# A nanobody against a Budvicia aquatica ANR family regulator

The starting design was a 122-residue nanobody (VHH) that had no reliably modelled position on its target, an ANR family transcriptional regulator from Budvicia aquatica, possibly represented by a single domain. All structures here were computed, and every binding effect is a prediction rather than a measurement.

Target sequence: MMSQRVLTWSGSNYSELARVAAEKERAHDWVEAITQWEQAAYMAKFPENRAWATARAEACRHRCAQTRRGLT

Starting design: QVQLQESGGGLVQAGGSLRLSCAASGTIVSKNFVGWYRQAPGKEREFVATIFTGGSTNYADSVKGRFTISRDNAKNTVYLQMNSLKPEDTAVYYCAVIEFDVLYSGRRRVYWGQGTQVTVSS

Predicted structure:
């Protein structure tokens, strides 16, 4: 049984995961950025944070696909 | 294919310490969520600890301050150092890996080890 206190601490973990994801995104490390954004979304306590992280992961996926096709 | 092998369980007196290991193959522990879960007889499996790709950690309140999760990327292994053990910590401890799909949003896979028994006597 997971306690509700584990979920409360998740807000702190979200911020750290999102910060690292953004750093990877800015560095164009698309695979790692996607992974980190998806993990941030999984840990997000608040719906707005989950939605943001999900959108960033998807943006990184599109950039990754463009790079592999040589479009950027 | 992903394989997870737990080791380090055993019988220990209350107040004692154990270190569990989860050796992984077919997945990279530094690129995924890796965690420990436990299941006592007659109870549902419960969360114990997680280590994230960036190295940050999360713990169940019942183990916070007593247990430490860590990883050795060169050995592709995750550890659970358990100190100040209590009879209530008696359970089968499972390693789990949550792999997040790079290509498909929202898709993830959970892999479980076989478990290692921890028994804490009073």

Numbering runs sequentially along each chain, not by an antibody scheme. Each round made substitutions in the working design, the best binder up to that point.

## The binder loops: CDR1, CDR2 and CDR3

Round 1 paired Asn58Tyr in CDR2 with Phe100Tyr in CDR3, at positions with no assignable target partners. The variant was predicted to be a worse binder than the working design. It gained an aromatic ring at one site and a hydroxyl at the other, but still had no settled placement.

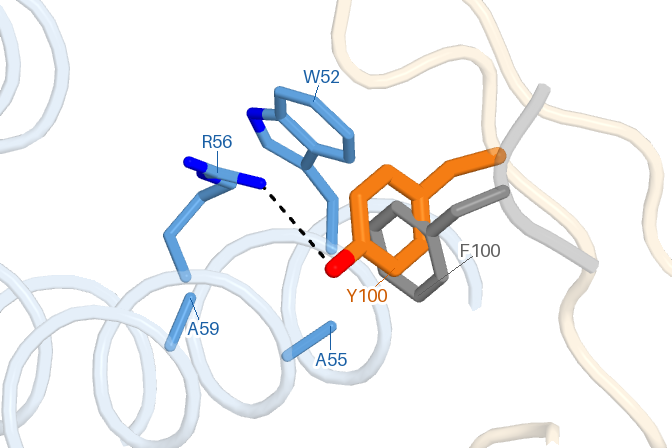
Phe100Tyr is shown near target Trp52, Ala55 and Arg56, with the old binder laid onto the new pose, the old side chain gray, the new one orange and target residues blue. These views use one predicted model apiece and draw its polar contacts as dashes; the text counts only contacts that most of the models share.

Round 2 added a hydroxyl to CDR1 with Phe33Tyr and a negative charge to CDR3 with Gly106Asp. This variant was expected to bind less tightly than the working design. Losing glycine may have restricted the loop, though there were no dependable contacts to judge by.

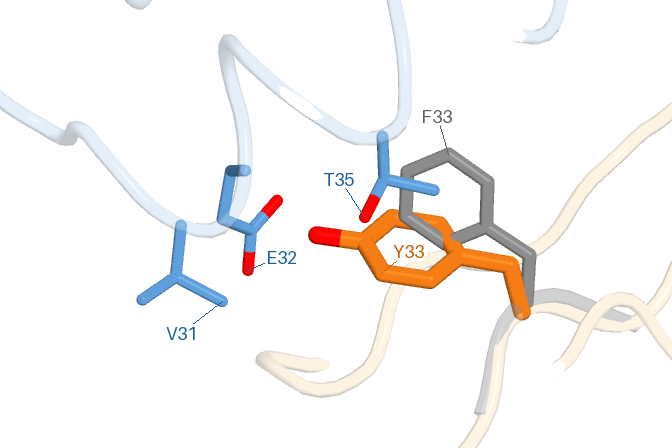
Phe33Tyr appears near target Val31, Glu32 and Thr35, with the old binder laid onto the new pose.

Round 3 enlarged two side chains through Phe33Trp and, in CDR3, Leu103Tyr. Incorporating them reduced predicted affinity. The extra aromatic surface did not settle the binder on any site.

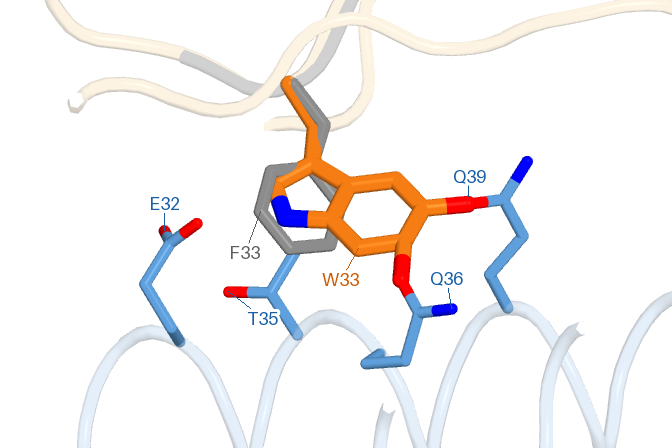
Phe33Trp is drawn with target Glu32, Thr35, Gln36 and Gln39, the old binder overlaid on the new pose.

Round 4 tried Phe33Trp again, now with Ile98Leu in CDR3. The modelled complex stayed about as strong as before, and neither substitution was kept. Its geometry remained uncertain, so the difference from round 3 had no structural explanation.

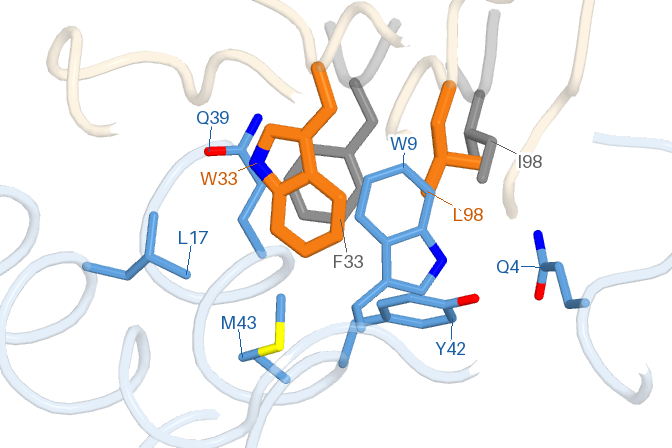
Phe33Trp and Ile98Leu are shown with target Trp9, Leu17, Gln39, Tyr42 and Met43.

Round 5 put a ring into CDR2 with Thr57Tyr and took one out of CDR3 with Phe100Thr. The computed verdict for binding was impairment. Without a trustworthy pose, neither change could be singled out.

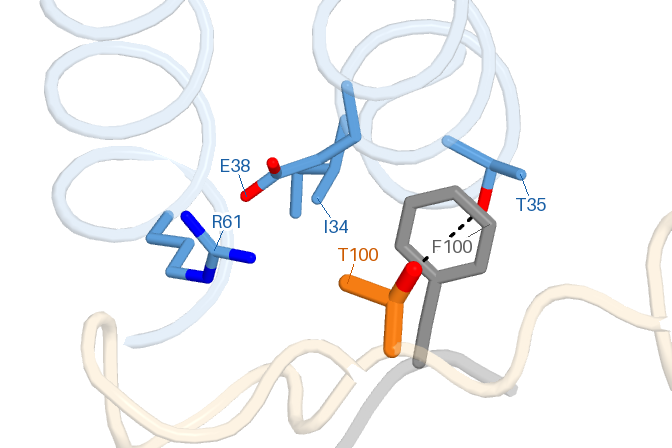
Phe100Thr appears with target Ile34, Thr35, Glu38 and Arg61, the old binder superposed on the new pose.

Round 6 changed all three loops through Phe33Tyr, Gly54Asp and Val102Ile. The variant was predicted to bind worse. Its placement was unresolved, and although Phe33Tyr had now featured in two setbacks, each also introduced an aspartate.

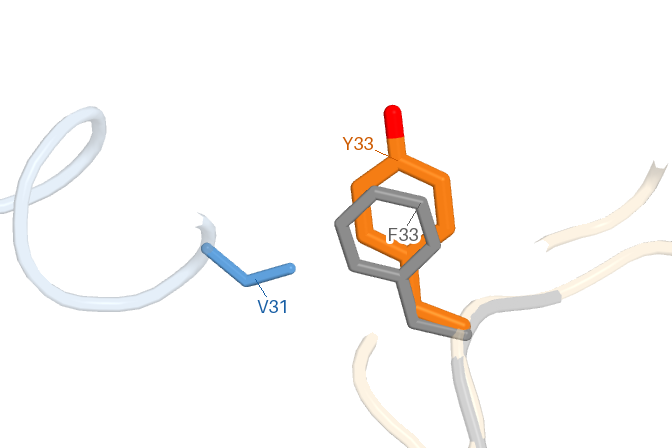
Phe33Tyr is shown near target Val31, with the old binder laid onto the new pose.

Round 7 combined Lys31Gln, which removed a CDR1 charge, with the hydrophobic Thr57Leu and the polar Val102Gln. The result was a poorer predicted binder than the working design. No reliable contacts emerged to explain why.

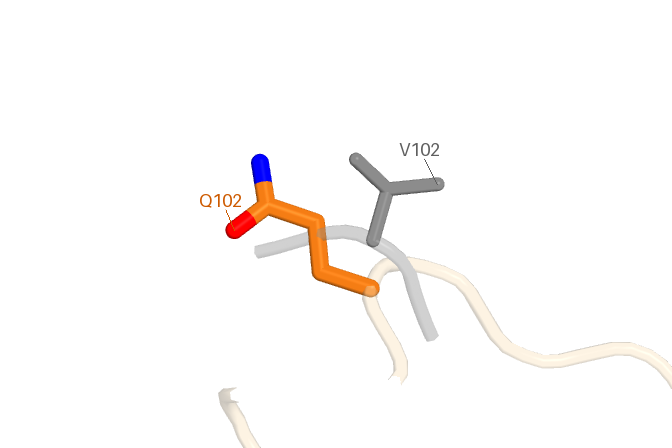
Val102Gln is shown with the old binder overlaid on the new pose and no target residue close enough to draw.

Round 8 introduced Asn32Leu in CDR1 and Ser56Gln in CDR2. The variant was expected to bind about as well as the working design, which was retained. A greasier residue at 32 and a longer polar one at 56 left the binding site undefined.

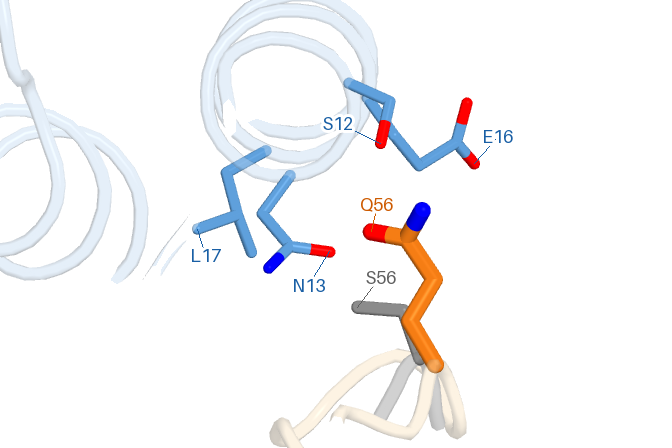
Ser56Gln is drawn with target Ser12, Asn13, Glu16 and Leu17.

## CDR3 and its neighbouring loops

Round 9 made Asn32Gly in CDR1 alongside Gly106Gln and Arg108Trp in CDR3. Together they lowered computed affinity. Adding glycine to one loop and removing it from another could have altered their flexibility, but the model was too uncertain to show a cause.

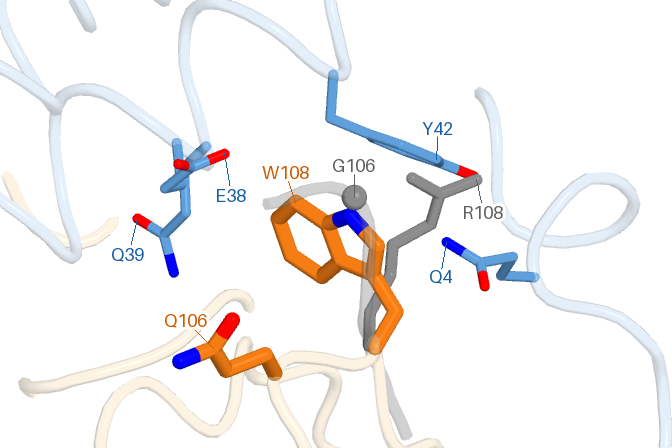
Arg108Trp and Gly106Gln appear with target Gln4, Glu38, Gln39 and Tyr42, the old binder laid onto the new pose.

Round 10 rewrote the middle of CDR3 with Asp101Glu, Leu103Pro and Tyr104Asn. With these substitutions, the modelled complex weakened. Proline constrains the backbone and may have distorted the loop, although no dependable pose supported that inference.

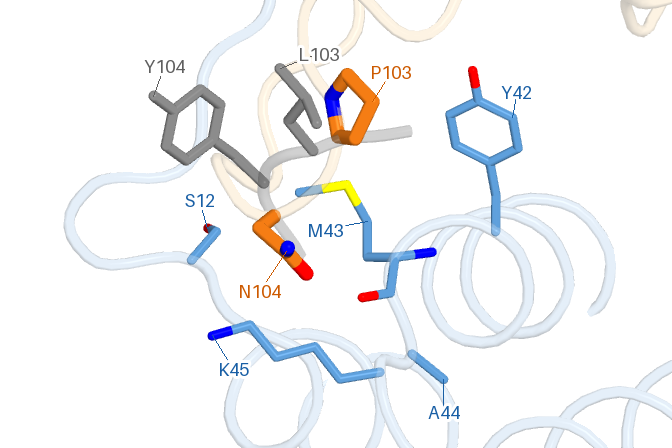
Tyr104Asn and Leu103Pro are shown with target Ser12, Tyr42, Met43 and Lys45, the old binder superposed on the new pose.

Round 11 made the binder more negative and CDR3 more polar through Lys31Asn, Val102Gln and Tyr104Glu. The prediction was impaired binding. The variant found no clear site, leaving the reason open.

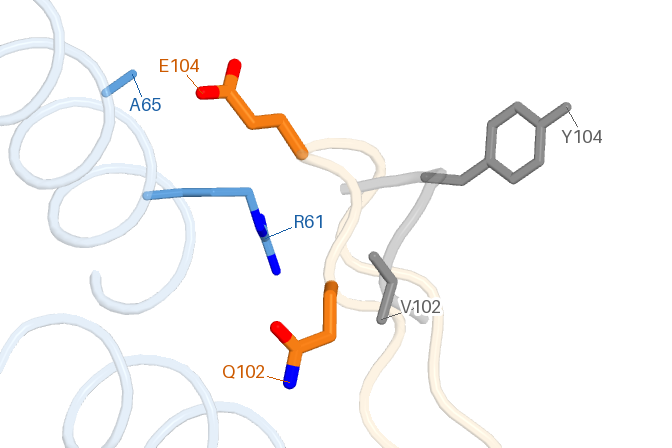
Val102Gln and Tyr104Glu appear with target Arg61 and Ala65, the old binder overlaid on the new pose.

Round 12 joined Ser56Ile in CDR2 to Val110Asp in CDR3, again at positions without established partners. The variant was predicted to bind better and became the working design. It had a defined pose, with Ile56 resting against target Glu16 and Leu17, while Asp110 made no consistent target contact. Isoleucine plausibly offered the leucine and the glutamate's carbon stem a nonpolar surface that serine and glutamine could not, though an indirect contribution from Asp110 remained possible.

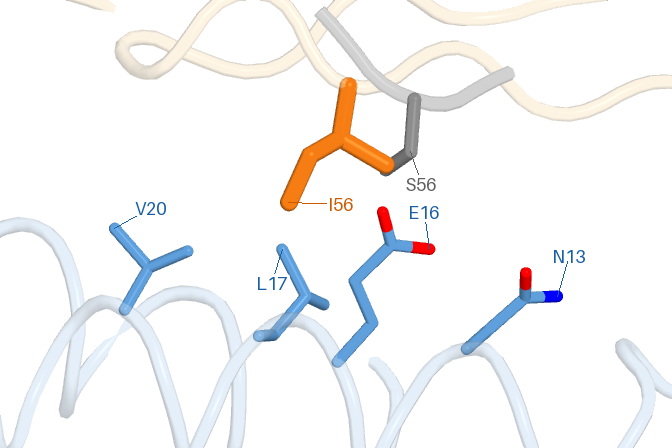
Ser56Ile is shown with target Asn13, Glu16, Leu17 and Val20.

## The target surface around Tyr42 and Arg61

Round 13 tested Asp101Gly and Val102Asp. Both original residues hydrogen-bonded through their backbones to target Arg61, and Val102 also lay against target Val31. The variant was a far worse predicted binder than the working design. The defined pose disappeared, perhaps because glycine loosened the bonding backbone or because aspartate put a charge beside a nonpolar valine.

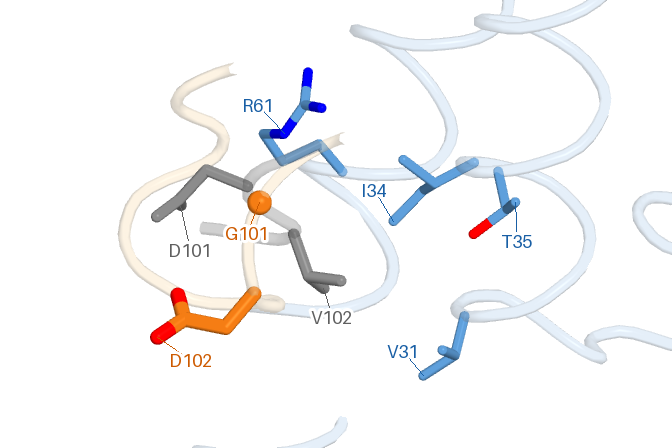
Val102Asp and Asp101Gly are drawn with target Val31, Ile34, Thr35 and Arg61.

Round 14 paired Phe100His with Tyr104Glu. Binder Phe100 nestled against target Glu38, Gln39 and Tyr42, whereas Tyr104 only grazed target Arg61. The variant was expected to bind much less tightly, and it could no longer be placed reliably. The smaller, more polar histidine may have been a poor substitute for the phenyl ring, but its effect was not separated from that of the glutamate.

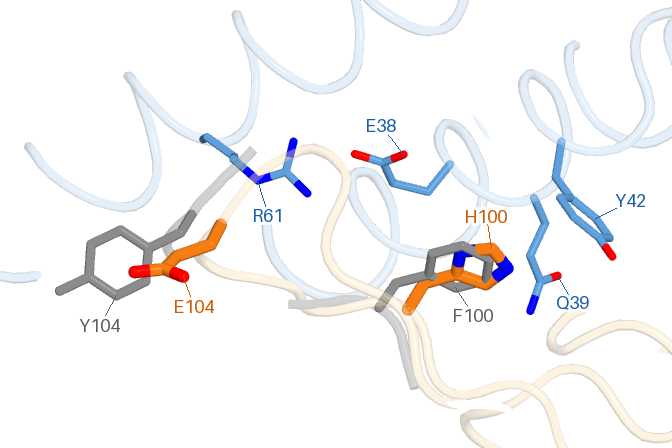
Phe100His and Tyr104Glu appear with target Glu38, Gln39, Tyr42 and Arg61.

Round 15 replaced the same ring through Phe100Arg and added Asp101Ile, at a residue whose backbone bonded to target Arg61. Incorporating the pair sharply reduced predicted affinity, and the pose was again lost. A flexible, charged arginine probably could not reproduce the ring's packing, while branched isoleucine might have disturbed the adjacent backbone.

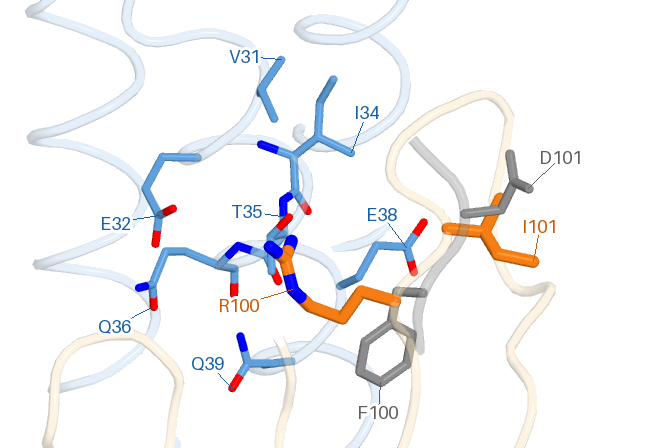
Phe100Arg and Asp101Ile are shown with target Val31, Thr35, Glu38 and Gln39, the variant laid onto the earlier design's pose.

Round 16 combined Phe33Asn with Tyr104Trp. Binder Phe33 leaned on target Tyr42, and Tyr104 had only its glancing contact with target Arg61. The modelled complex weakened, and its arrangement became uncertain. Asparagine may have removed useful nonpolar cover from the target tyrosine, or the bulkier tryptophan may have fitted poorly.

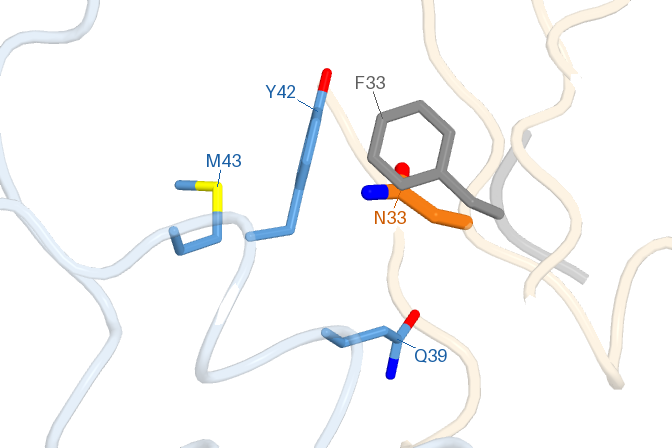
Phe33Asn is drawn with target Gln39, Tyr42 and Met43.

## CDR2 and the adjoining contacts

Round 17 introduced Phe33Leu, Thr50Met and Ile56Leu. Beforehand, Phe33 touched target Tyr42, Thr50 in CDR2 had no consistent partner, and Ile56 met target Glu16 and Leu17. The computed verdict was a large improvement in binding, and all three substitutions entered the working design.

Leu33 and Leu56 kept their predecessors' partners, while Met50 reached target Met43. The pose shifted, and binder Ser105 lost a hydrogen bond to target Glu58. Long, flexible methionine plausibly filled a hydrophobic gap that threonine could not span, although the leucines may also have fitted better and no substitution was tested alone. Position 33 evidently did not need a ring to maintain its contact.

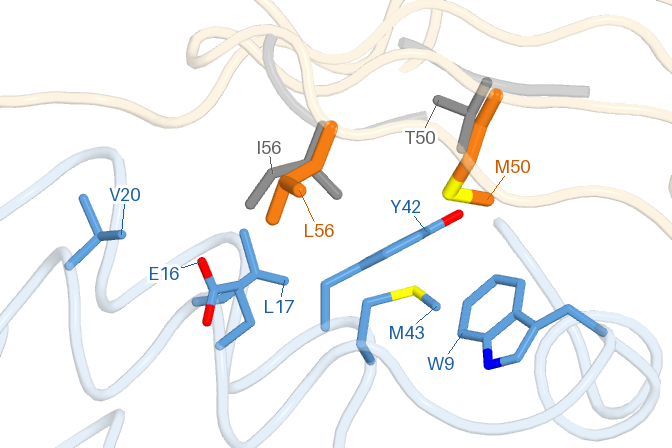
Ile56Leu and Thr50Met are shown with target Trp9, Glu16, Leu17 and Met43.

Round 18 tried Leu56His, Asn58Ile and Leu103Trp. Leu56 sat against target Glu16 and Leu17, Asn58 both touched and hydrogen-bonded to target Asn13, and Leu103 brushed target Arg61 and Arg68. The variant was predicted to bind far worse and was dropped.

His56 bonded to target Asn13 and kept Leu17 but lost Glu16. Ile58 contacted target Trp9, Asn13 and Met43, and Trp103 lay against target Cys64 and Arg68. These contacts did not readily explain so large a loss. Possibly the added packing could not compensate for a more polar residue at 56 and the missing amide at 58.

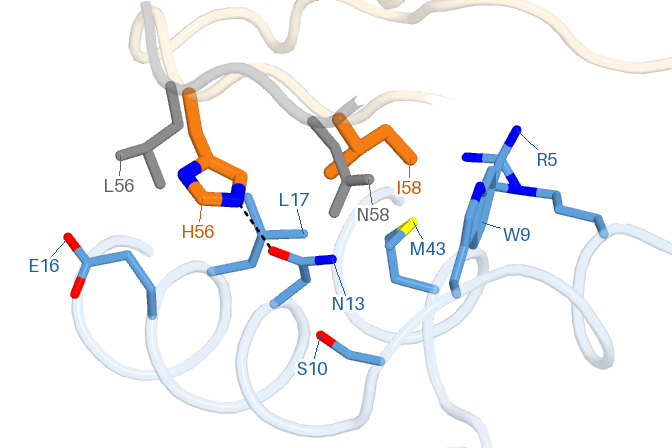
Asn58Ile and Leu56His appear with target Trp9, Asn13, Glu16, Leu17 and Met43.

Round 19 added a methyl group at each of two sites, with Gly54Ala in CDR2 and Ser105Thr in CDR3. Gly54 skimmed target Gln36, and Ser105 had only faint contact with target Glu38, Glu58 and Arg61. The variant was a better predicted binder than the working design, and both substitutions were kept.

Thr105 hydrogen-bonded to target Glu58 and Arg61, while Ala54 lightly touched target Val20 and Gln36. Elsewhere, the backbone of binder Thr57 gained a hydrogen bond to target Asn13, and binder Lys64 gained one to target Ser10. Binder Thr53 lost its bond to target Gln36, and binder Arg108 came away from target Tyr42. Threonine's branching may have held its hydroxyl in a useful orientation, but the alanine and these wider adjustments could also have contributed.

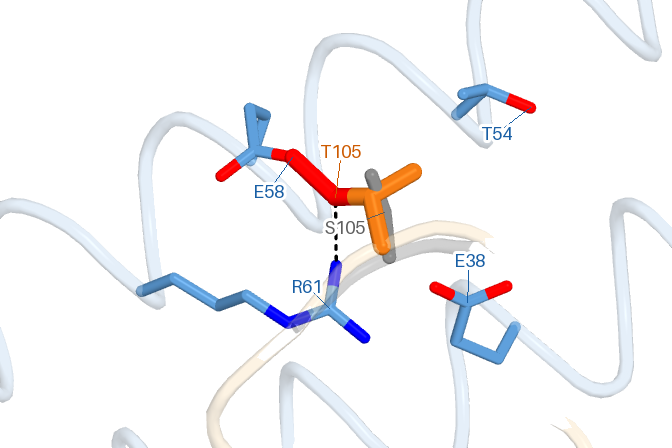
Ser105Thr is shown with target Glu38, Thr54, Glu58 and Arg61.

## The whole interface

The best design overall came from round 19 and carried Phe33Leu, Thr50Met, Gly54Ala, Ser56Leu, Ser105Thr and Val110Asp. It was predicted to bind far better than the starting design, with a confidently modelled interface.

Final design: QVQLQESGGGLVQAGGSLRLSCAASGTIVSKNLVGWYRQAPGKEREFVAMIFTAGLTNYADSVKGRFTISRDNAKNTVYLQMNSLKPEDTAVYYCAVIEFDVLYTGRRRDYWGQGTQVTVSS

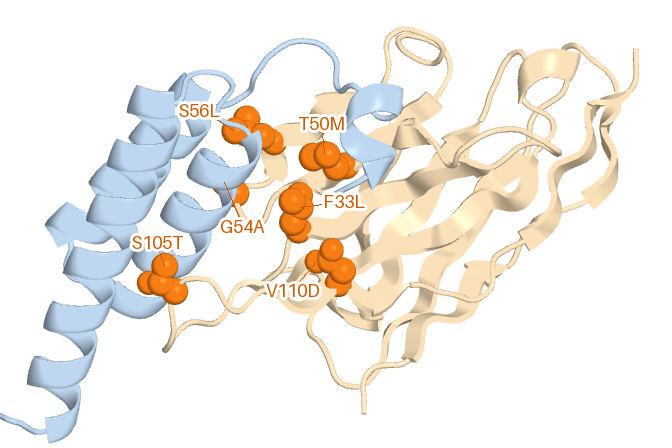
The whole final complex is shown with the target pale blue, the binder pale orange and the side chains that differ from the start as orange spheres.

Around CDR2, the predictions favored hydrophobic packing bordered by hydrogen bonds. This meant an aliphatic residue at binder position 56 against target Glu16 and Leu17, methionine at 50 against target Trp9 and Met43, and the unchanged Phe52 against target Asn13, Leu17, Gln39 and Met43. On the polar side, binder Asn58 bonded to target Asn13 and the Ser10 backbone, and binder Thr53 to target Gln39. The framework, which was never varied, extended this surface: its Tyr37, Glu44 and Phe47 together covered target Val6, Leu7 and Trp9, and its Asp61 and Lys64 bonded to target Ser10.

At target Tyr42, the favored arrangement was a nonpolar cluster of binder Leu33, Ile98 and Phe100. Target Arg61 was best served by the backbone of binder Asp101 and Val102, with the valine side chain against target Val31, and by a small hydroxyl-bearing threonine at 105 that also reached target Glu58.

Because substitutions always came in groups, advice on single positions remains an inference. Within that limit, the predictions argued against polar or charged replacements for binder Phe100 and Val102, changes to Asp101 or Tyr104, and a small polar residue at 33. They also disfavored a polar residue at 56 combined with a hydrophobic one at 58 and extra bulk at 103, even though that combination created new contacts.